The target is a molybdenum-binding protein from Desulfomonile tiedjei: MNLKVKSKVWIENTIGETVIGEGRFKILKAISETGSISKAALKVGQPFRRVWARVKDAETQSGIKLVETSNKGTTLTSEGEKLLRRYAELHRVCNRYANAKFRKLFPKNEYSRRRNVKRKRPA

Our starting binder is a nanobody, numbered sequentially rather than by an antibody scheme: EVQLVESGGGLVQTGDSLRLSCAASGSDSSPQTMAWFRQAPGKQRELVARVNTDGGIDYADFAKVRFTISRDTAKQTVYLQMSSLRPEDTAVYYCAVIQNLLGYWGQGTQVTVSS

The site combines a target loop around T14, I15 and E17 with a helical stretch from K56 to S62 and the loop after it, G63 to K65. At the outset, the binder's CDR3 makes backbone hydrogen bonds to target T14, S62 and G63. Binder T33 hydrogen-bonds to the backbone of target T60, and binder R50 forms a salt bridge with target E17.

All the structures and binding effects we discuss are computed predictions, not measurements. From here on, residues belong to the binder unless I assign them to the target.

## Mutant 1: R50K, L101Y

If R50K with L101Y is tested, it should come out about level with the starting design. Lysine loses the salt bridge to target E17, while tyrosine adds packing against target V19 and L83. Loss and gain may cancel, and we keep neither mutation.

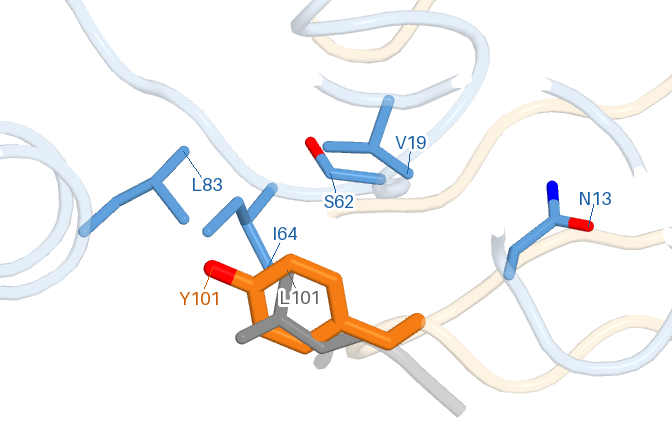
L101Y, with the old side chain gray, the new one orange, and target residues including V19, I64 and L83 blue. In every panel, a dashed line is a polar contact in that particular model; the text follows the consensus of the predictions, so the two can differ.

## Mutant 2: D28T

As far as binding goes, D28T is predicted to be beneficial, and it becomes the running best. Neither residue holds a lasting contact with the target. P31 now rests against target I64, so the benefit may be indirect.

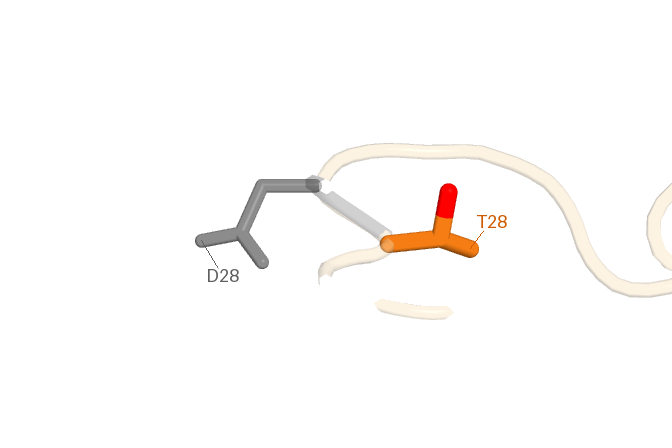
D28T, with the old binder overlaid on the new pose and no target residue close enough to draw.

## Mutant 3: R50K, D54K

We make R50K with D54K, and predicted binding is greatly diminished. No reliable pose emerges. Since R50K is tolerated in the first mutant, suspicion falls on placing another lysine near target K56, though D54K is never tested alone.

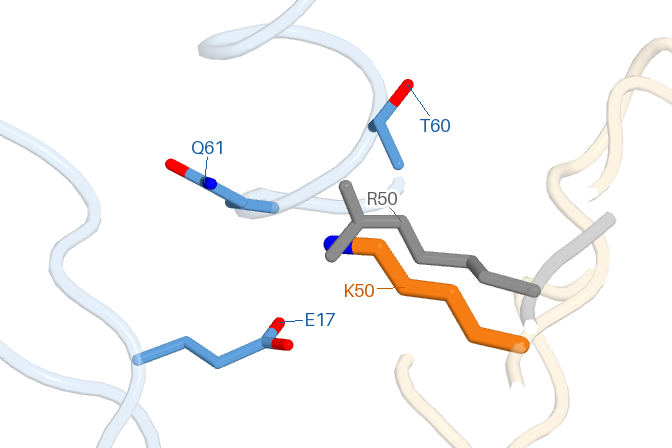
R50K beside target E17, T60 and Q61.

## Mutant 4: G103A

The complex bearing G103A is likely no different in strength from the running best. Alanine preserves the backbone hydrogen bond to target T14 and adds contact with target I15, but I98 leaves target S62. Glycine stays.

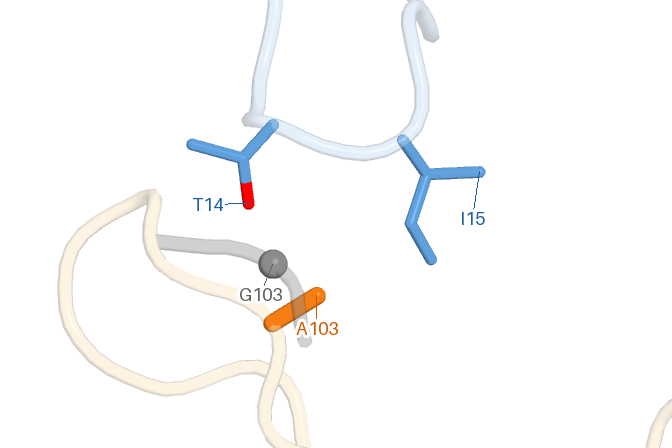
G103A beside target T14 and I15.

## Mutant 5: Q32Y

If Q32Y is tested, it should come out ahead of the running best. Glutamine makes no persistent contact, and tyrosine only grazes target G63. A new backbone hydrogen bond between N100 and target S62 may help, although it also appears in the neutral mutants. We keep Y32.

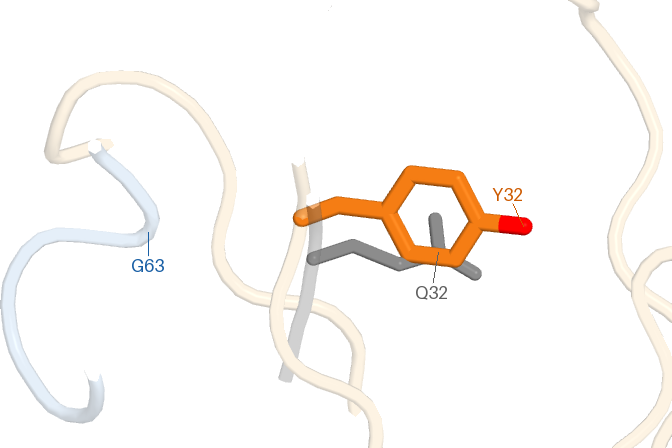
Q32Y beside target G63.

## Mutant 6: T33Y

For binding, T33Y is predicted to be severely detrimental. Threonine sits against target T60 and hydrogen-bonds to its backbone; with tyrosine, the binder cannot be placed with confidence. The ring is probably a poor fit for that close approach.

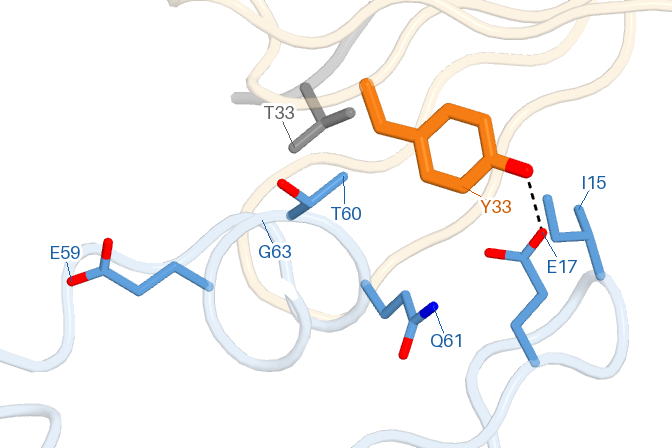
T33Y among target I15, E17, T60 and Q61.

## Mutant 7: T53S, L102N

We make T53S with L102N, and predicted binding is enhanced. Serine gives up threonine's packing against target G63 and I64, while position 102 remains peripheral. Y32 now settles against target E59, G63 and I64, perhaps using the vacated room. Both mutations go forward.

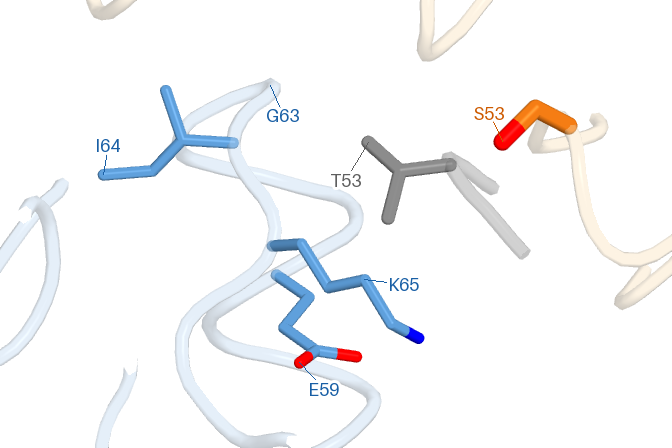
T53S near target E59, G63, I64 and K65.

## Mutant 8: Y32Q

The complex bearing Y32Q is likely far looser than the running best, and no dependable pose is found. By now tyrosine hydrogen-bonds to target E59 and lies across target G63 to K65. Earlier designs manage with glutamine, so the ring's importance seems to depend on its neighbours.

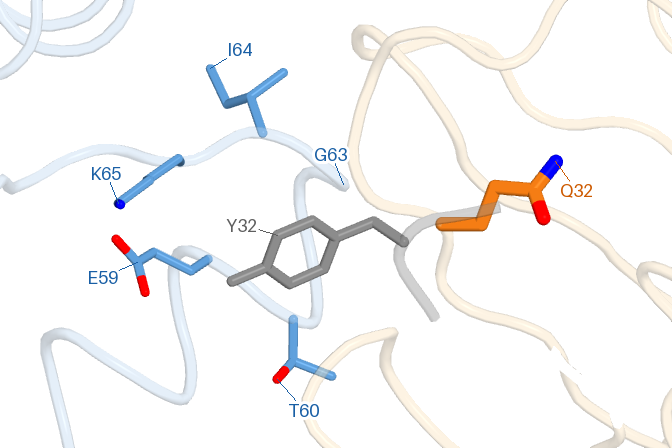
Y32Q near target E59, T60 and G63 to K65.

## Mutant 9: T33Y, D58E, I98V

If T33Y, D58E and I98V are tested together, they should fall far behind the running best. Y33 hydrogen-bonds to target E17 but forfeits the bond to target T60. E58 still faces the like charge of target D57, and V98 exchanges target Q61 for I15. Given its effect alone, T33Y could explain the drop.

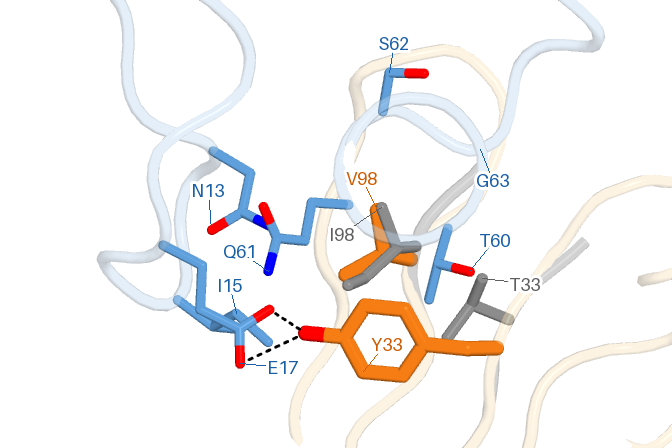
I98V and T33Y among target I15, E17 and T60 to S62.

## Mutant 10: P31F, N102L

As for binding, P31F with N102L is expected to be beneficial. Where proline has no stable contact, phenylalanine covers target E59, G63, I64 and K65, largely taking over from Y32. With leucine restored at 102, neighbouring L101 regains its backbone bond to target T14 and its packing against target V19. Either mutation may contribute, and we keep both.

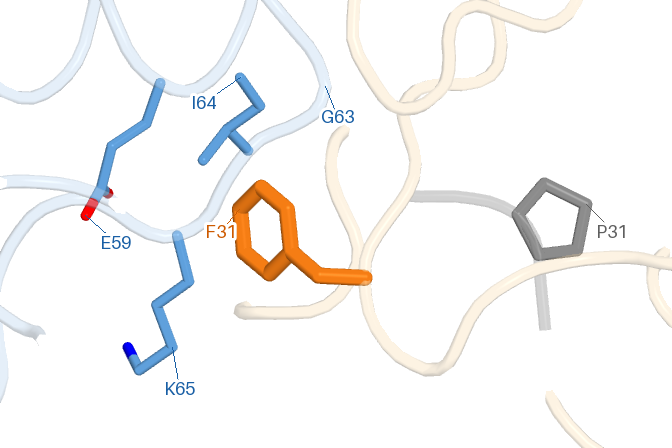
P31F near target E59 and G63 to K65, with the old binder overlaid on the new pose.

## Mutant 11: T33Y, I98V

We make T33Y with I98V, and modelled binding is sharply diminished. Valine retains isoleucine's contacts with target I15 and S62. Tyrosine again trades the hydrogen bond to target T60 for one to target E17, apparently a poor exchange.

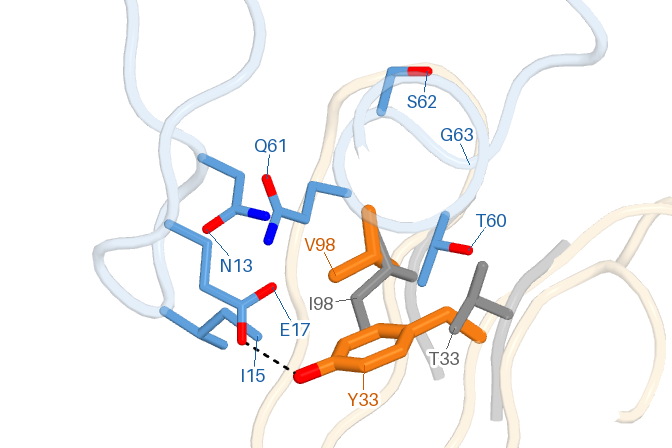
I98V and T33Y near target I15, E17, T60 and S62.

## Mutant 12: N52L, I98G

The complex bearing N52L and I98G is likely much looser than the running best. Leucine cannot supply asparagine's hydrogen bond to target T60, and glycine has no side chain to lay against target I15 and S62. No credible pose results, and we cannot apportion the blame.

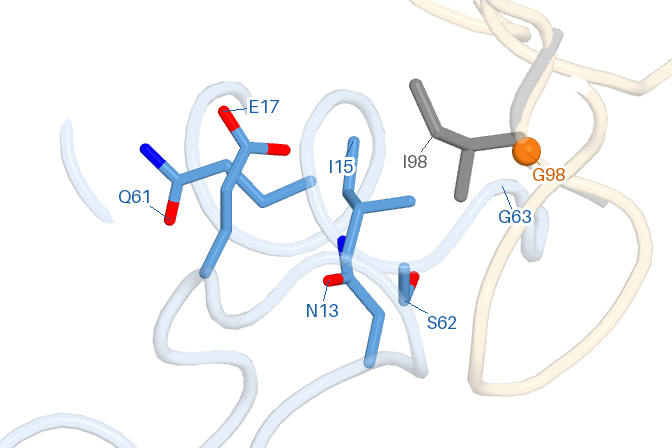
I98G near target I15, Q61 and S62, with the mutant overlaid on the earlier design's pose.

## Mutant 13: F31G

If F31G is tested, it should finish far behind the running best. Glycine merely brushes target E59 and G63 to K65, the surface that phenylalanine covers. This single mutation argues that the ring's packing matters.

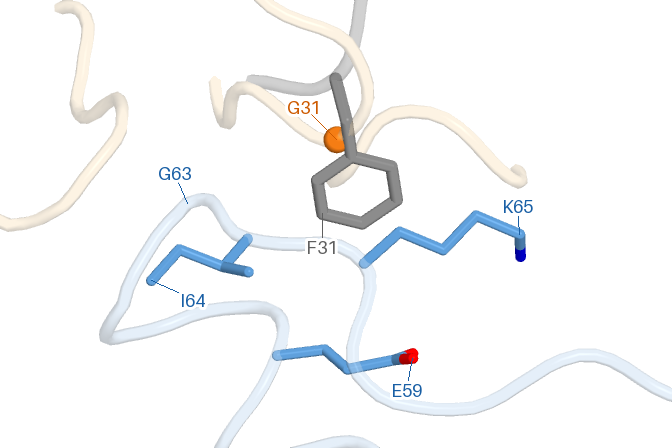
F31G beside target E59 and G63 to K65.

## Mutant 14: F31P, Y32Q

In binding terms, F31P with Y32Q is predicted to be strongly detrimental. Proline reaches only target I64, glutamine makes no lasting contact, and D54 loses a salt bridge to target K65. With both aromatic rings gone, CDR1 seems unable to cover this patch.

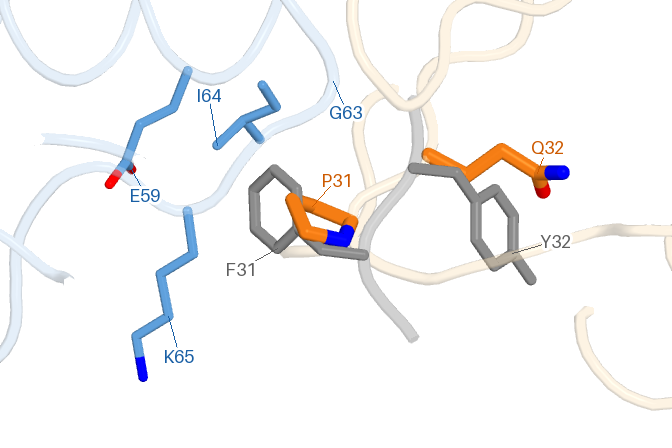
F31P and Y32Q beside target E59 and G63 to K65.

## Mutant 15: L101G, G103Y

We make L101G with G103Y, and computed binding is greatly diminished. G101 loses leucine's packing against target V19, S62 and I64, and both positions lose their backbone bonds to target T14. Tyrosine's new contacts with target N13 and I15 apparently cannot compensate.

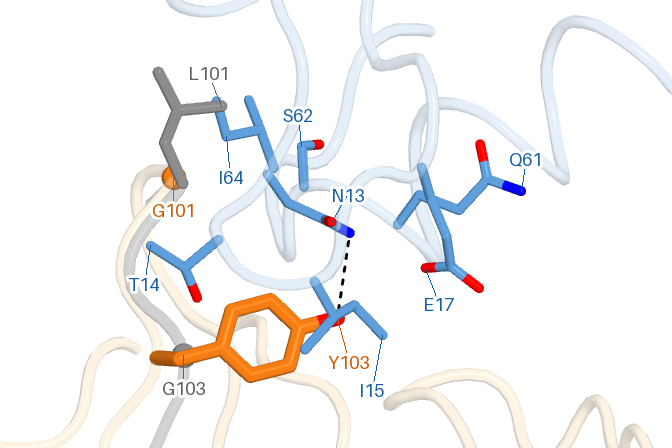
L101G and G103Y among target N13 to I15, S62 and I64.

## Mutant 16: Y32E, R50E

The complex bearing Y32E and R50E is likely far looser than the running best, and its geometry is uncertain. Y32 has little contact to lose, but R50E puts an acid in place of the partner of target E17. Repulsion from this acidic site is plausible for either glutamate.

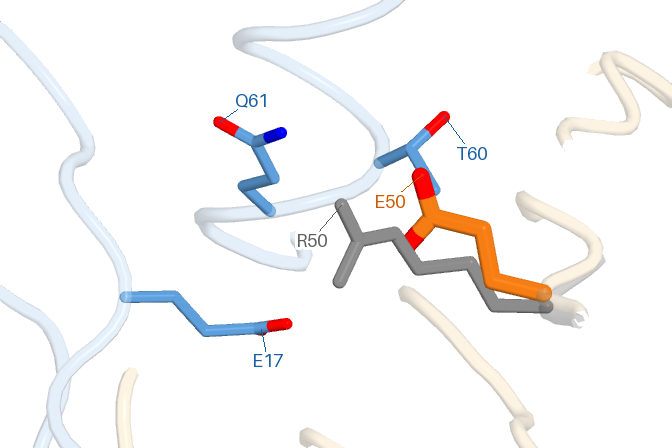
R50E near target E17, T60 and Q61, with the mutant overlaid on the earlier design's pose.

## Mutant 17: R50N, D54S, D58N

If R50N, D54S and D58N are tested together, they should come out ahead of the running best. N50 gives up the salt bridge to target E17 but stays against target T60. S54 replaces a salt bridge to target K65 with a hydrogen bond. Removing negative charges near target E59 and D57 may outweigh those losses, and we keep all three mutations.

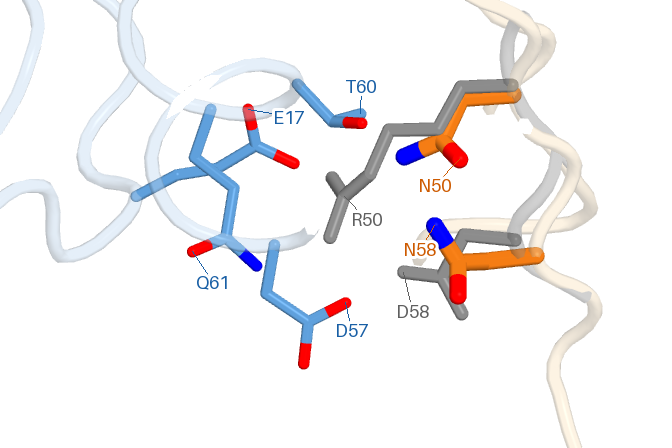
R50N and D58N near target E17, D57, T60 and Q61.

## Mutant 18: I98R

As far as binding goes, I98R is predicted to be detrimental. Arginine gains a salt bridge to target E17, but both this position and F37 lose contact with target I15, and N52 loses its bond to target T60. Nonpolar packing appears more valuable here, so isoleucine stays.

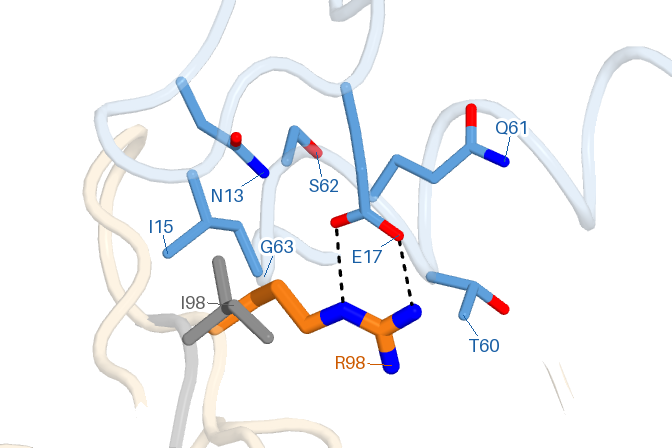
I98R among target I15, E17, T60 and Q61.

## What this target wants

The overall best carries D28T, P31F, Q32Y, R50N, T53S, D54S and D58N: EVQLVESGGGLVQTGDSLRLSCAASGSTSSFYTMAWFRQAPGKQRELVANVNSSGGINYADFAKVRFTISRDTAKQTVYLQMSSLRPEDTAVYYCAVIQNLLGYWGQGTQVTVSS

It is predicted to bind far better than the start, and its interface is modelled with confidence.

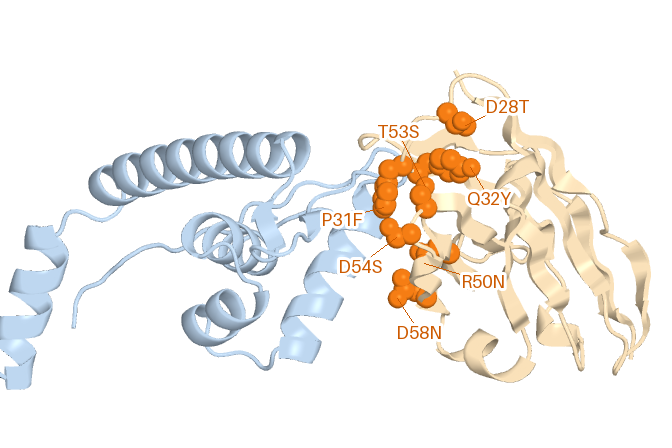
The whole final complex, with the target pale blue, the binder pale orange, and side chains that differ from the start as orange spheres.

So what do we take home? The predictions favor an aromatic ring in CDR1, here F31, lying across target E59 and G63 to K65. Around target T60 they favor compact polar residues, with T33 and N52 supplying hydrogen bonds. Hydrophobic F37, I98 and W105 gather around target I15, L101 covers target V19 and I64, and the backbone of N100, L101 and G103 holds target T14, S62 and G63. At 50, 54 and 58, neutral polar side chains are favored as a set.

The predictions warn against tyrosine at 33, arginine at 98, and cutting packing residues down to glycine. The combinations bringing lysines to 50 and 54, or glutamates to 32 and 50, also fare badly. On this surface, close packing and hydrogen bonds appear to count for more than salt bridges.